# A nanobody against a ribonuclease P protein

A phenylalanine on a helix is the most distinctive residue of this site on the ribonuclease P protein component from Flavobacteriaceae. The surrounding surface includes serine-bearing strands and a positively charged loop.

Target sequence: MDQSLGIEQRLKNKILIGKLFSQGSSVSKYPLRLVYLKTEHNPETTIKVAVSVSKRSFKKAVDRNRIKRLIREVYRLNKILFTEQVAGESYAFIFLYTGREMPVFDELQNTLVKLSEKFKQQLNT

Starting nanobody: QLQLVESGGGLVQAGGSMRLSCAASRNLDFVAMGWHRQAPGKQRELVAKIFEDVTIYADSVKGRFTISRDNTKNTVYLQMNSLKVEDTAVYYCAARDLLTGREYWGQGTQVTVSS

This is the structural model for those sequences.
Amino acid sequence: MDQSLGIEQRLKNKILIGKLFSQGSSVSKYPLRLVYLKTEHNPETTIKVAVSVSKRSFKKAVDRNRIKRLIREVYRLNKILFTEQVAGESYAFIFLYTGREMPVFDELQNTLVKLSEKFKQQLNT
Amino acid sequence: QLQLVESGGGLVQAGGSMRLSCAASRNLDFVAMGWHRQAPGKQRELVAKIFEDVTIYADSVKGRFTISRDNTKNTVYLQMNSLKVEDTAVYYCAARDLLTGREYWGQGTQVTVSS
């Protein structure tokens, strides 16, 4: 099982990010919200991921970047929970951190597991 | 609910500059903002979008227009430089709240570029 999150799995395409903002669907489990959009098939990368943290809630860039790295790490270790649900289709993901406190790894991991269950449920409806 | 109020439009000579403002009724955390425009007899088209530090421009305005935001004032700006007669349109501020999926639109502000 590949648990890496390399540069090709990071969502950096501005046009695709723009489509995600205008057309994306979402699921939530506090303190995370996942906004997602099915994209053109790319057999090399099934899911591209970005993370967003409120500048209002976290004014220091170092704190925002720490939260982003932590969420990416939790996702990297648990990405199979999402990739197995999309059956080889390609998606763009953005995780929104809606918490007001610095997150803890174990709580984020539990949250992400619950979030993946909501993602699965919403895809099957 | 999110209310949007555009201002700054008016008449300007070709080659000139103008700045539009869009004041939002609440903070813009997780809100994607944008400007659209509609010329007479044409469909409404995207001009620019902004979310955090990510900006996207229509090809027709790239290099001439700049979208920016001031989260302390809950305001988004469109700086329009090197204006052309073809830029004449009603400009609309738009928002999408990524937490609810809801879209919001302003009432529009007229920009007229004279030759």

All structures and binding effects described here are computed predictions, and none has been measured. Residues are numbered sequentially along each chain, without an antibody numbering scheme, which makes the target's phenylalanine F21. The binder reaches the site with three loops, CDR1, CDR2 and CDR3. Each variant is made from the running best and compared with it.

## The helix and the neighbouring strands

What happens with F30P in the binder's CDR1?

Predicted affinity is far lower, and the starting design remains the running best. F30 lies against target S52, S54, L96 and T98, whereas the proline variant cannot be placed reliably on the target. Proline removes a broad aromatic surface and restricts the backbone, and either effect could be responsible.

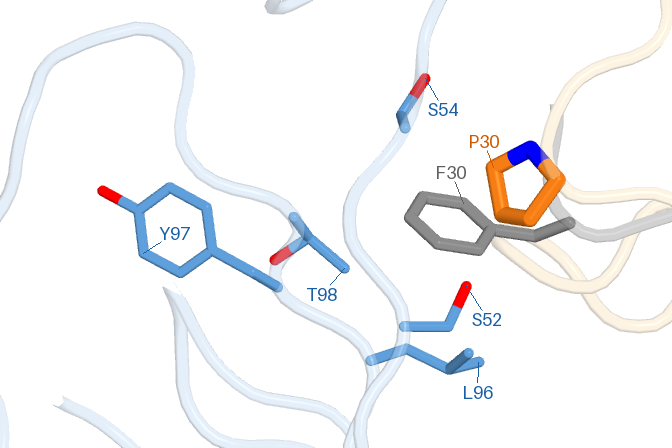
F30P beside target S52, S54, L96 and T98, with the old side chain in gray, the new one in orange and target residues in blue. Each close-up shows one of several predicted models, with close polar atoms joined by dashes; the text goes by what most predictions agree on, which may be fewer bonds.

How does the CDR3 replacement R96L fare?

It is inferior by the score, so R96 stays. The arginine hydrogen-bonds to the backbone of target F21, S22 and G24, where the helix ends. Helix ends of this kind expose carbonyl oxygens that suit a positively charged donor. A leucine side chain cannot make such bonds, which may be why the variant has no dependable binding pose.

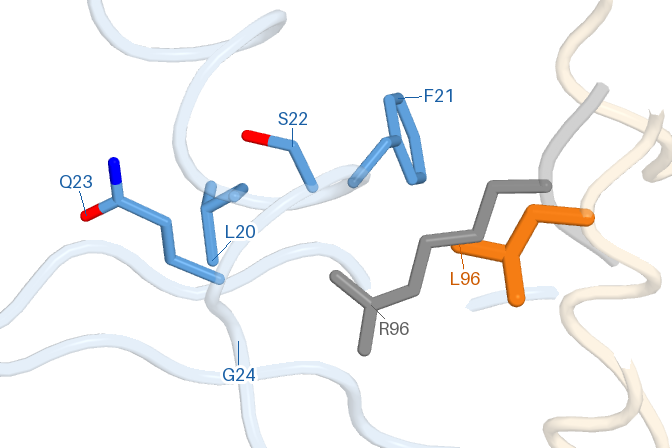
R96L with target residues L20 through G24.

What does F51I do in CDR2?

It brings a large predicted loss and is dropped. Binder F51 rests against target F21 and S52, bridging helix and strand, while with isoleucine the binder's placement becomes uncertain. Both side chains are hydrophobic, so the ring's reach and flat shape probably matter.

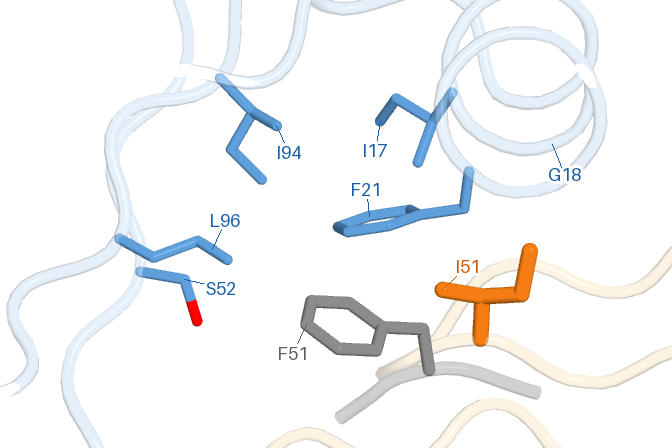
F51I among target I17, F21, S52, I94 and L96.

## The helix end and nearby contacts

What follows from E103Y in CDR3?

Predicted affinity is higher, and this variant becomes the running best. The glutamate only grazes target S22, whereas tyrosine settles against it and hydrogen-bonds to its backbone. The ring seems to supply contact surface while carrying a hydroxyl group within reach of the helix end.

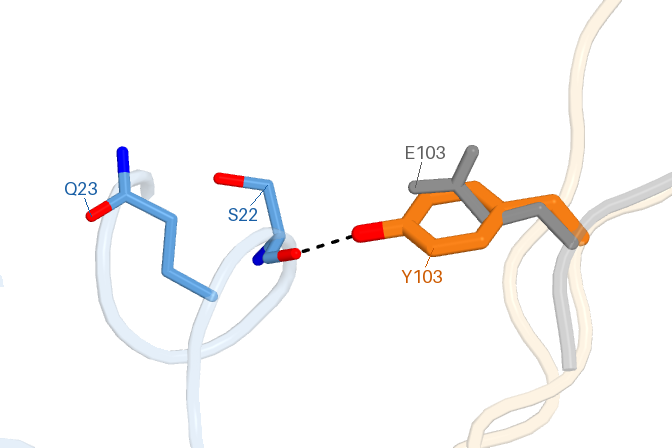
E103Y beside target S22 and Q23.

How do F51V in CDR2 and L99A in CDR3 work together?

The pair gives a predicted loss and is not kept. V51 still touches target F21 but no longer reaches S52, and binder A32 also loses its contact with F21. A99 retains the hydrogen bond to target R33, which uses the binder's backbone. The contact changes point toward position 51, but this variant cannot separate the two replacements.

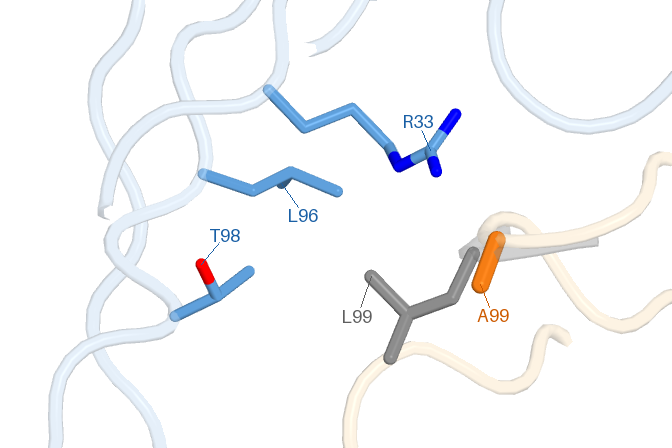
L99A near target R33, L96 and T98.

What is the effect of Y103F, which removes the tyrosine's hydroxyl?

Predicted affinity is about the same, and the running best keeps Y103. Phenylalanine gives up the hydrogen bond to the backbone of target S22 and only brushes that residue. The bond therefore seems less important than it looks. Tyrosine's advantage over glutamate may come from the ring, or partly from removing the charge.

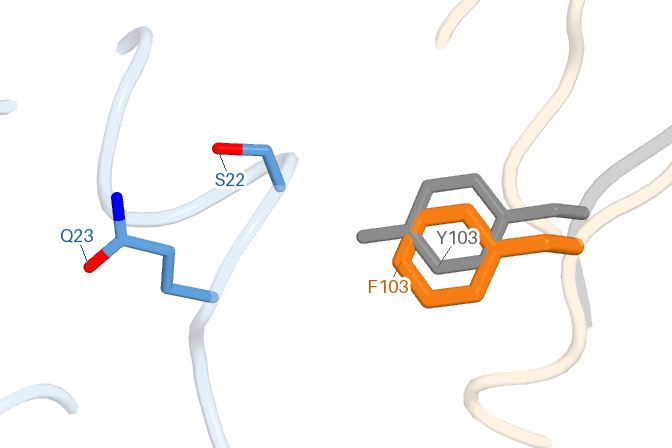
Y103F next to target S22 and Q23.

How does the design respond to R96W in CDR3?

The variant is far inferior by the score and is set aside. Arginine's hydrogen bonds to the backbone of target F21, S22 and G24 give way to a complex with no trustworthy arrangement. Tryptophan is bulky, uncharged and has a single side-chain donor, so it probably cannot cap the helix as arginine does.

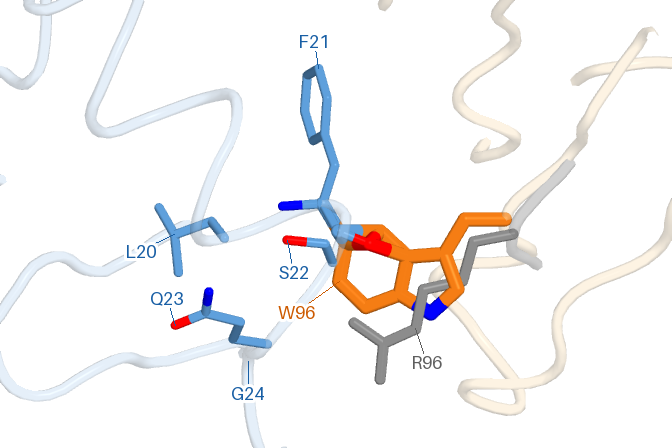
R96W alongside target F21, S22, Q23 and G24.

## CDR2 and the flanks of the helix

What comes of shortening an acidic side chain in CDR2 with E52D?

The result is a predicted gain, and D52 is carried forward. Both acids hydrogen-bond to target S52, so the contacts alone do not explain the difference. Aspartate has one fewer rotatable bond and may give up less freedom to make the same interaction.

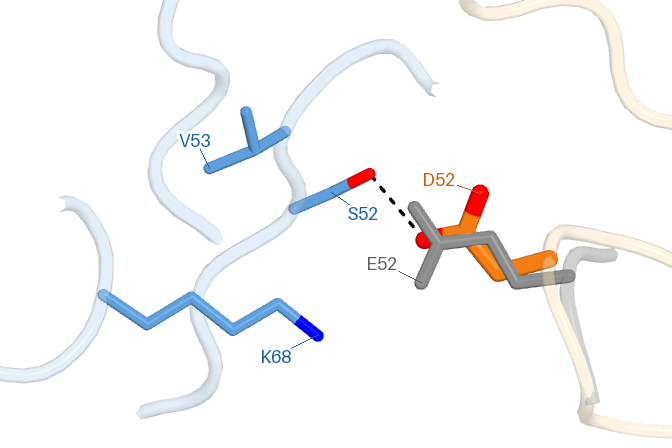
Binder E52D with target S52, V53 and K68.

Where does F51L leave the design?

Predicted affinity is lower, so the binder keeps F51. Leucine maintains the contact with target F21 but loses the one with S52, as valine does. Together with the isoleucine variant, this suggests that a branched aliphatic side chain spans the space between helix and strand less well than a ring.

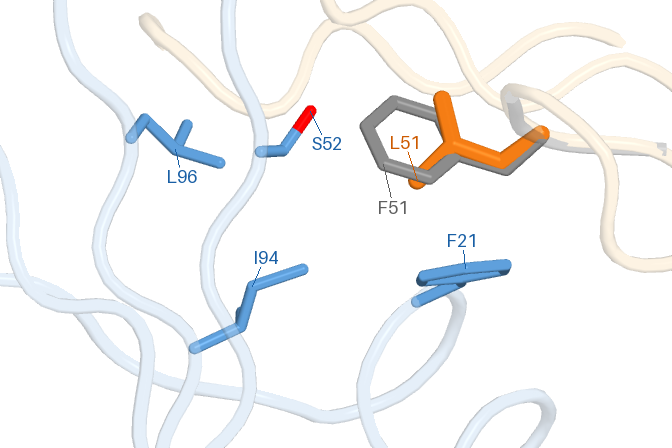
F51L facing target F21, S52, I94 and L96.

What about Y103V in CDR3?

This is a predicted loss, and Y103 remains. Tyrosine leans on target S22 and bonds to its backbone, while valine makes no lasting contact with the target. Since phenylalanine is tolerated here, a large aromatic side chain appears to count for more than hydrophobicity alone.

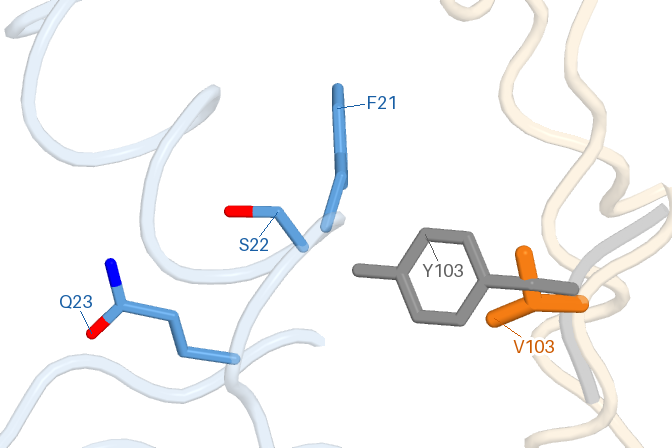
Y103V near target F21, S22 and Q23.

How does V54T in CDR2 compare?

It is roughly level by the score, and V54 is retained. Threonine sits against target K14 and I17 just as valine does. The two side chains have nearly the same shape, which suggests that this spot can accept a hydroxyl when the fit is preserved.

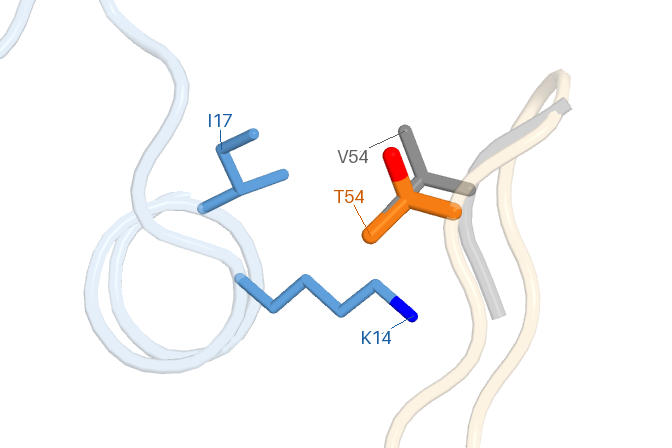
Binder V54T beside target K14 and I17.

## CDR3 along the helix end and strands

What happens when R96W and Y103E are made together?

Predicted affinity is lower, and neither replacement is kept. W96 lies against target F21 and S22 without arginine's backbone hydrogen bonds, and E103 has no stable target contact in place of tyrosine's hold on S22. Elsewhere, binder F30 parts from target Y97 and T98, and binder K49 loses its bond to the backbone of target G18.

Both replacements plausibly contribute. The loss is milder than for R96W alone, but that comparison uses an earlier running best, so it does not show that E103 compensates.

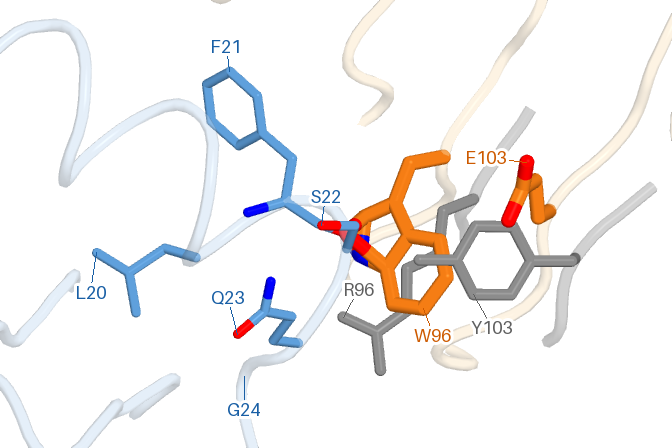
R96W and Y103E with target residues L20 through G24.

What does L99Y change?

It causes a large predicted loss, leaving L99 in place. Tyrosine preserves the binder's backbone hydrogen bond to target R33 and even adds contact with target T98, so the contacts do not account for the result. The larger side chain might strain the loop or bury its hydroxyl unfavorably. An extra contact need not mean higher predicted affinity.

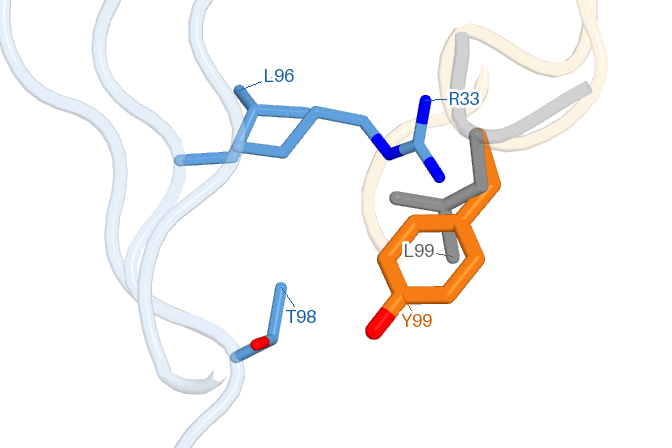
L99Y among target R33, L96 and T98.

What results from pairing A32V in CDR1 with G101L in CDR3?

The variant is superior by the score, and both replacements enter the running best. V32 touches target F21 as alanine does, but with a larger side chain. L101 reaches target S25, where glycine has no persistent contact.

CDR2 also engages more of the helix: the backbone of binder T55 hydrogen-bonds to target K14, and binder I56 meets target I17 and F21. Binder F30 loses contact with target Y97. A snugger fit around the helix is a plausible explanation, though neither replacement can be credited alone.

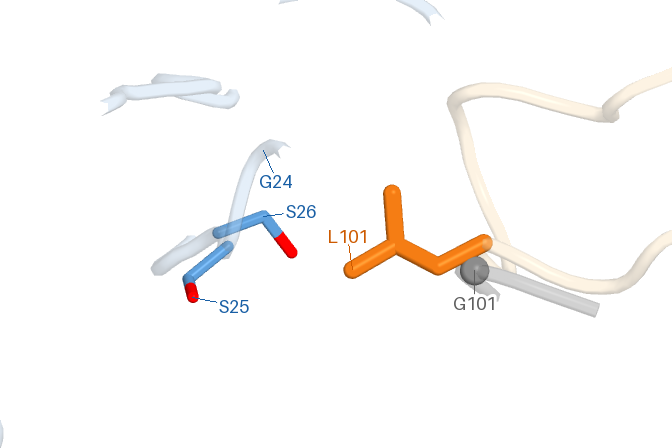
G101L beside target G24, S25 and S26.

## CDR1 and CDR2, from the helix to the basic loop

How does V32S in CDR1 turn out?

It is a predicted loss, so V32 stays. Serine still touches target F21, but binder T55 loses its bond to target K14, and binder I56 separates from target I17 and F21. Binder F30 regains target Y97. These changes reverse the indirect effects of the preceding pair, suggesting that valine's nonpolar bulk helps seat CDR2 in a way that alanine and serine do not.

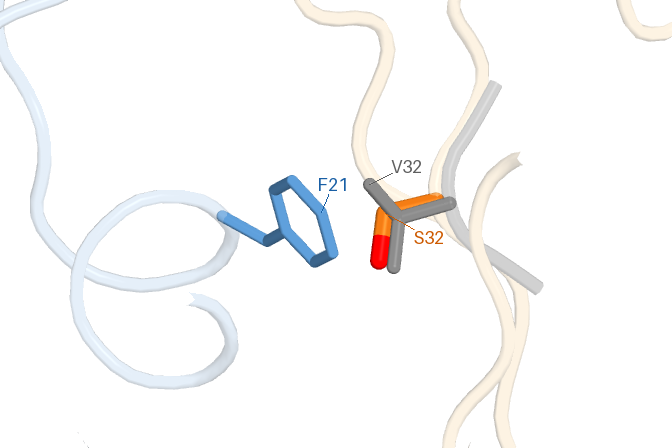
V32S next to target F21.

What is the outcome of D29H in CDR1?

Predicted affinity is lower, and D29 is retained. Histidine keeps the hydrogen bond and close contact with target S54 and also touches target R56. In addition, binder F30 meets target Y97 and binder L98 meets target L96. These added contacts do not explain a loss. One possibility is that aspartate's negative charge better suits a target loop carrying K55 and R56.

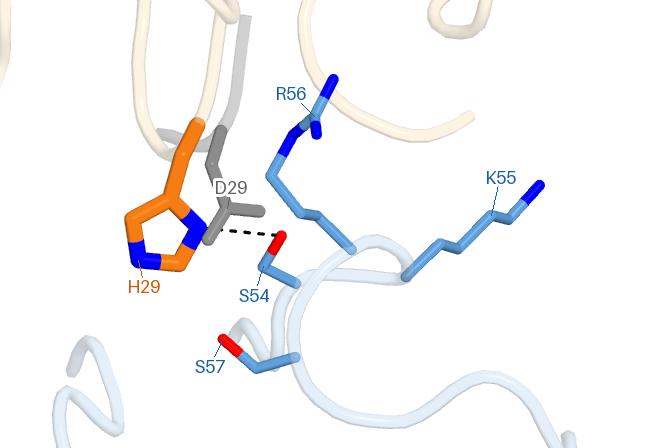
D29H alongside target S54, K55, R56 and S57.

What do F51M and D52N do together in CDR2?

They make a variant that is far inferior by the score, and the running best stands. M51 keeps contact with target F21 but lacks phenylalanine's contacts with target S52 and I94. N52 still hydrogen-bonds to target S52, although without aspartate's charge. Binder T55 also loses its bond to target K14, and binder I56 leaves target I17. The missing ring, the missing charge or both could be responsible.

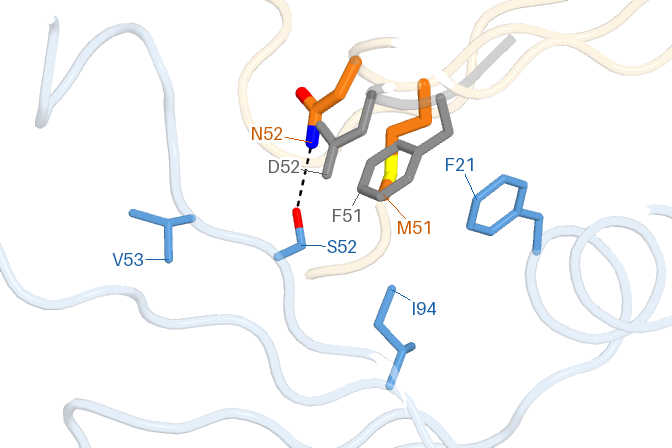
Binder F51M and D52N with target F21, S52, V53 and I94.

## The whole interface

The best design overall carries A32V, E52D, G101L and E103Y. Its predicted affinity is far higher than that of the starting nanobody, and its interface is modelled with confidence.

Final sequence: QLQLVESGGGLVQAGGSMRLSCAASRNLDFVVMGWHRQAPGKQRELVAKIFDDVTIYADSVKGRFTISRDNTKNTVYLQMNSLKVEDTAVYYCAARDLLTLRYYWGQGTQVTVSS

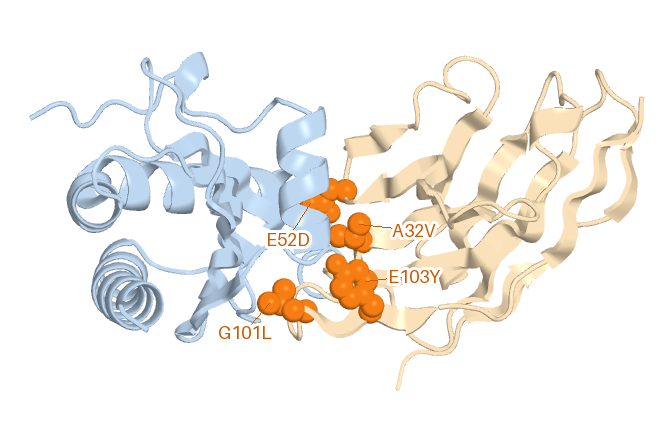
The whole final complex, with the target in pale blue, the binder in pale orange and side chains that differ from the start as orange spheres.

The predictions favor a binder that surrounds target F21 with nonpolar side chains and offers hydrogen bonds to the end of its helix. Binder F51 supplies a ring between helix and strands, F30 spreads another across the strands, and V32 adds compact bulk beside target F21. Binder R96 supplies the donors for the helix end, supported by an aromatic residue at 103, either tyrosine or phenylalanine.

Around these positions, the predictions favor short acidic side chains at binder 29 and 52, and accept valine or threonine at 54. Leucine at 101 is favored in combination with V32, though its own share is unknown. They argue against proline at 30, serine at 32, histidine at 29, aliphatic substitutes for F51, leucine or tryptophan at 96, tyrosine at 99, and valine or glutamate at 103.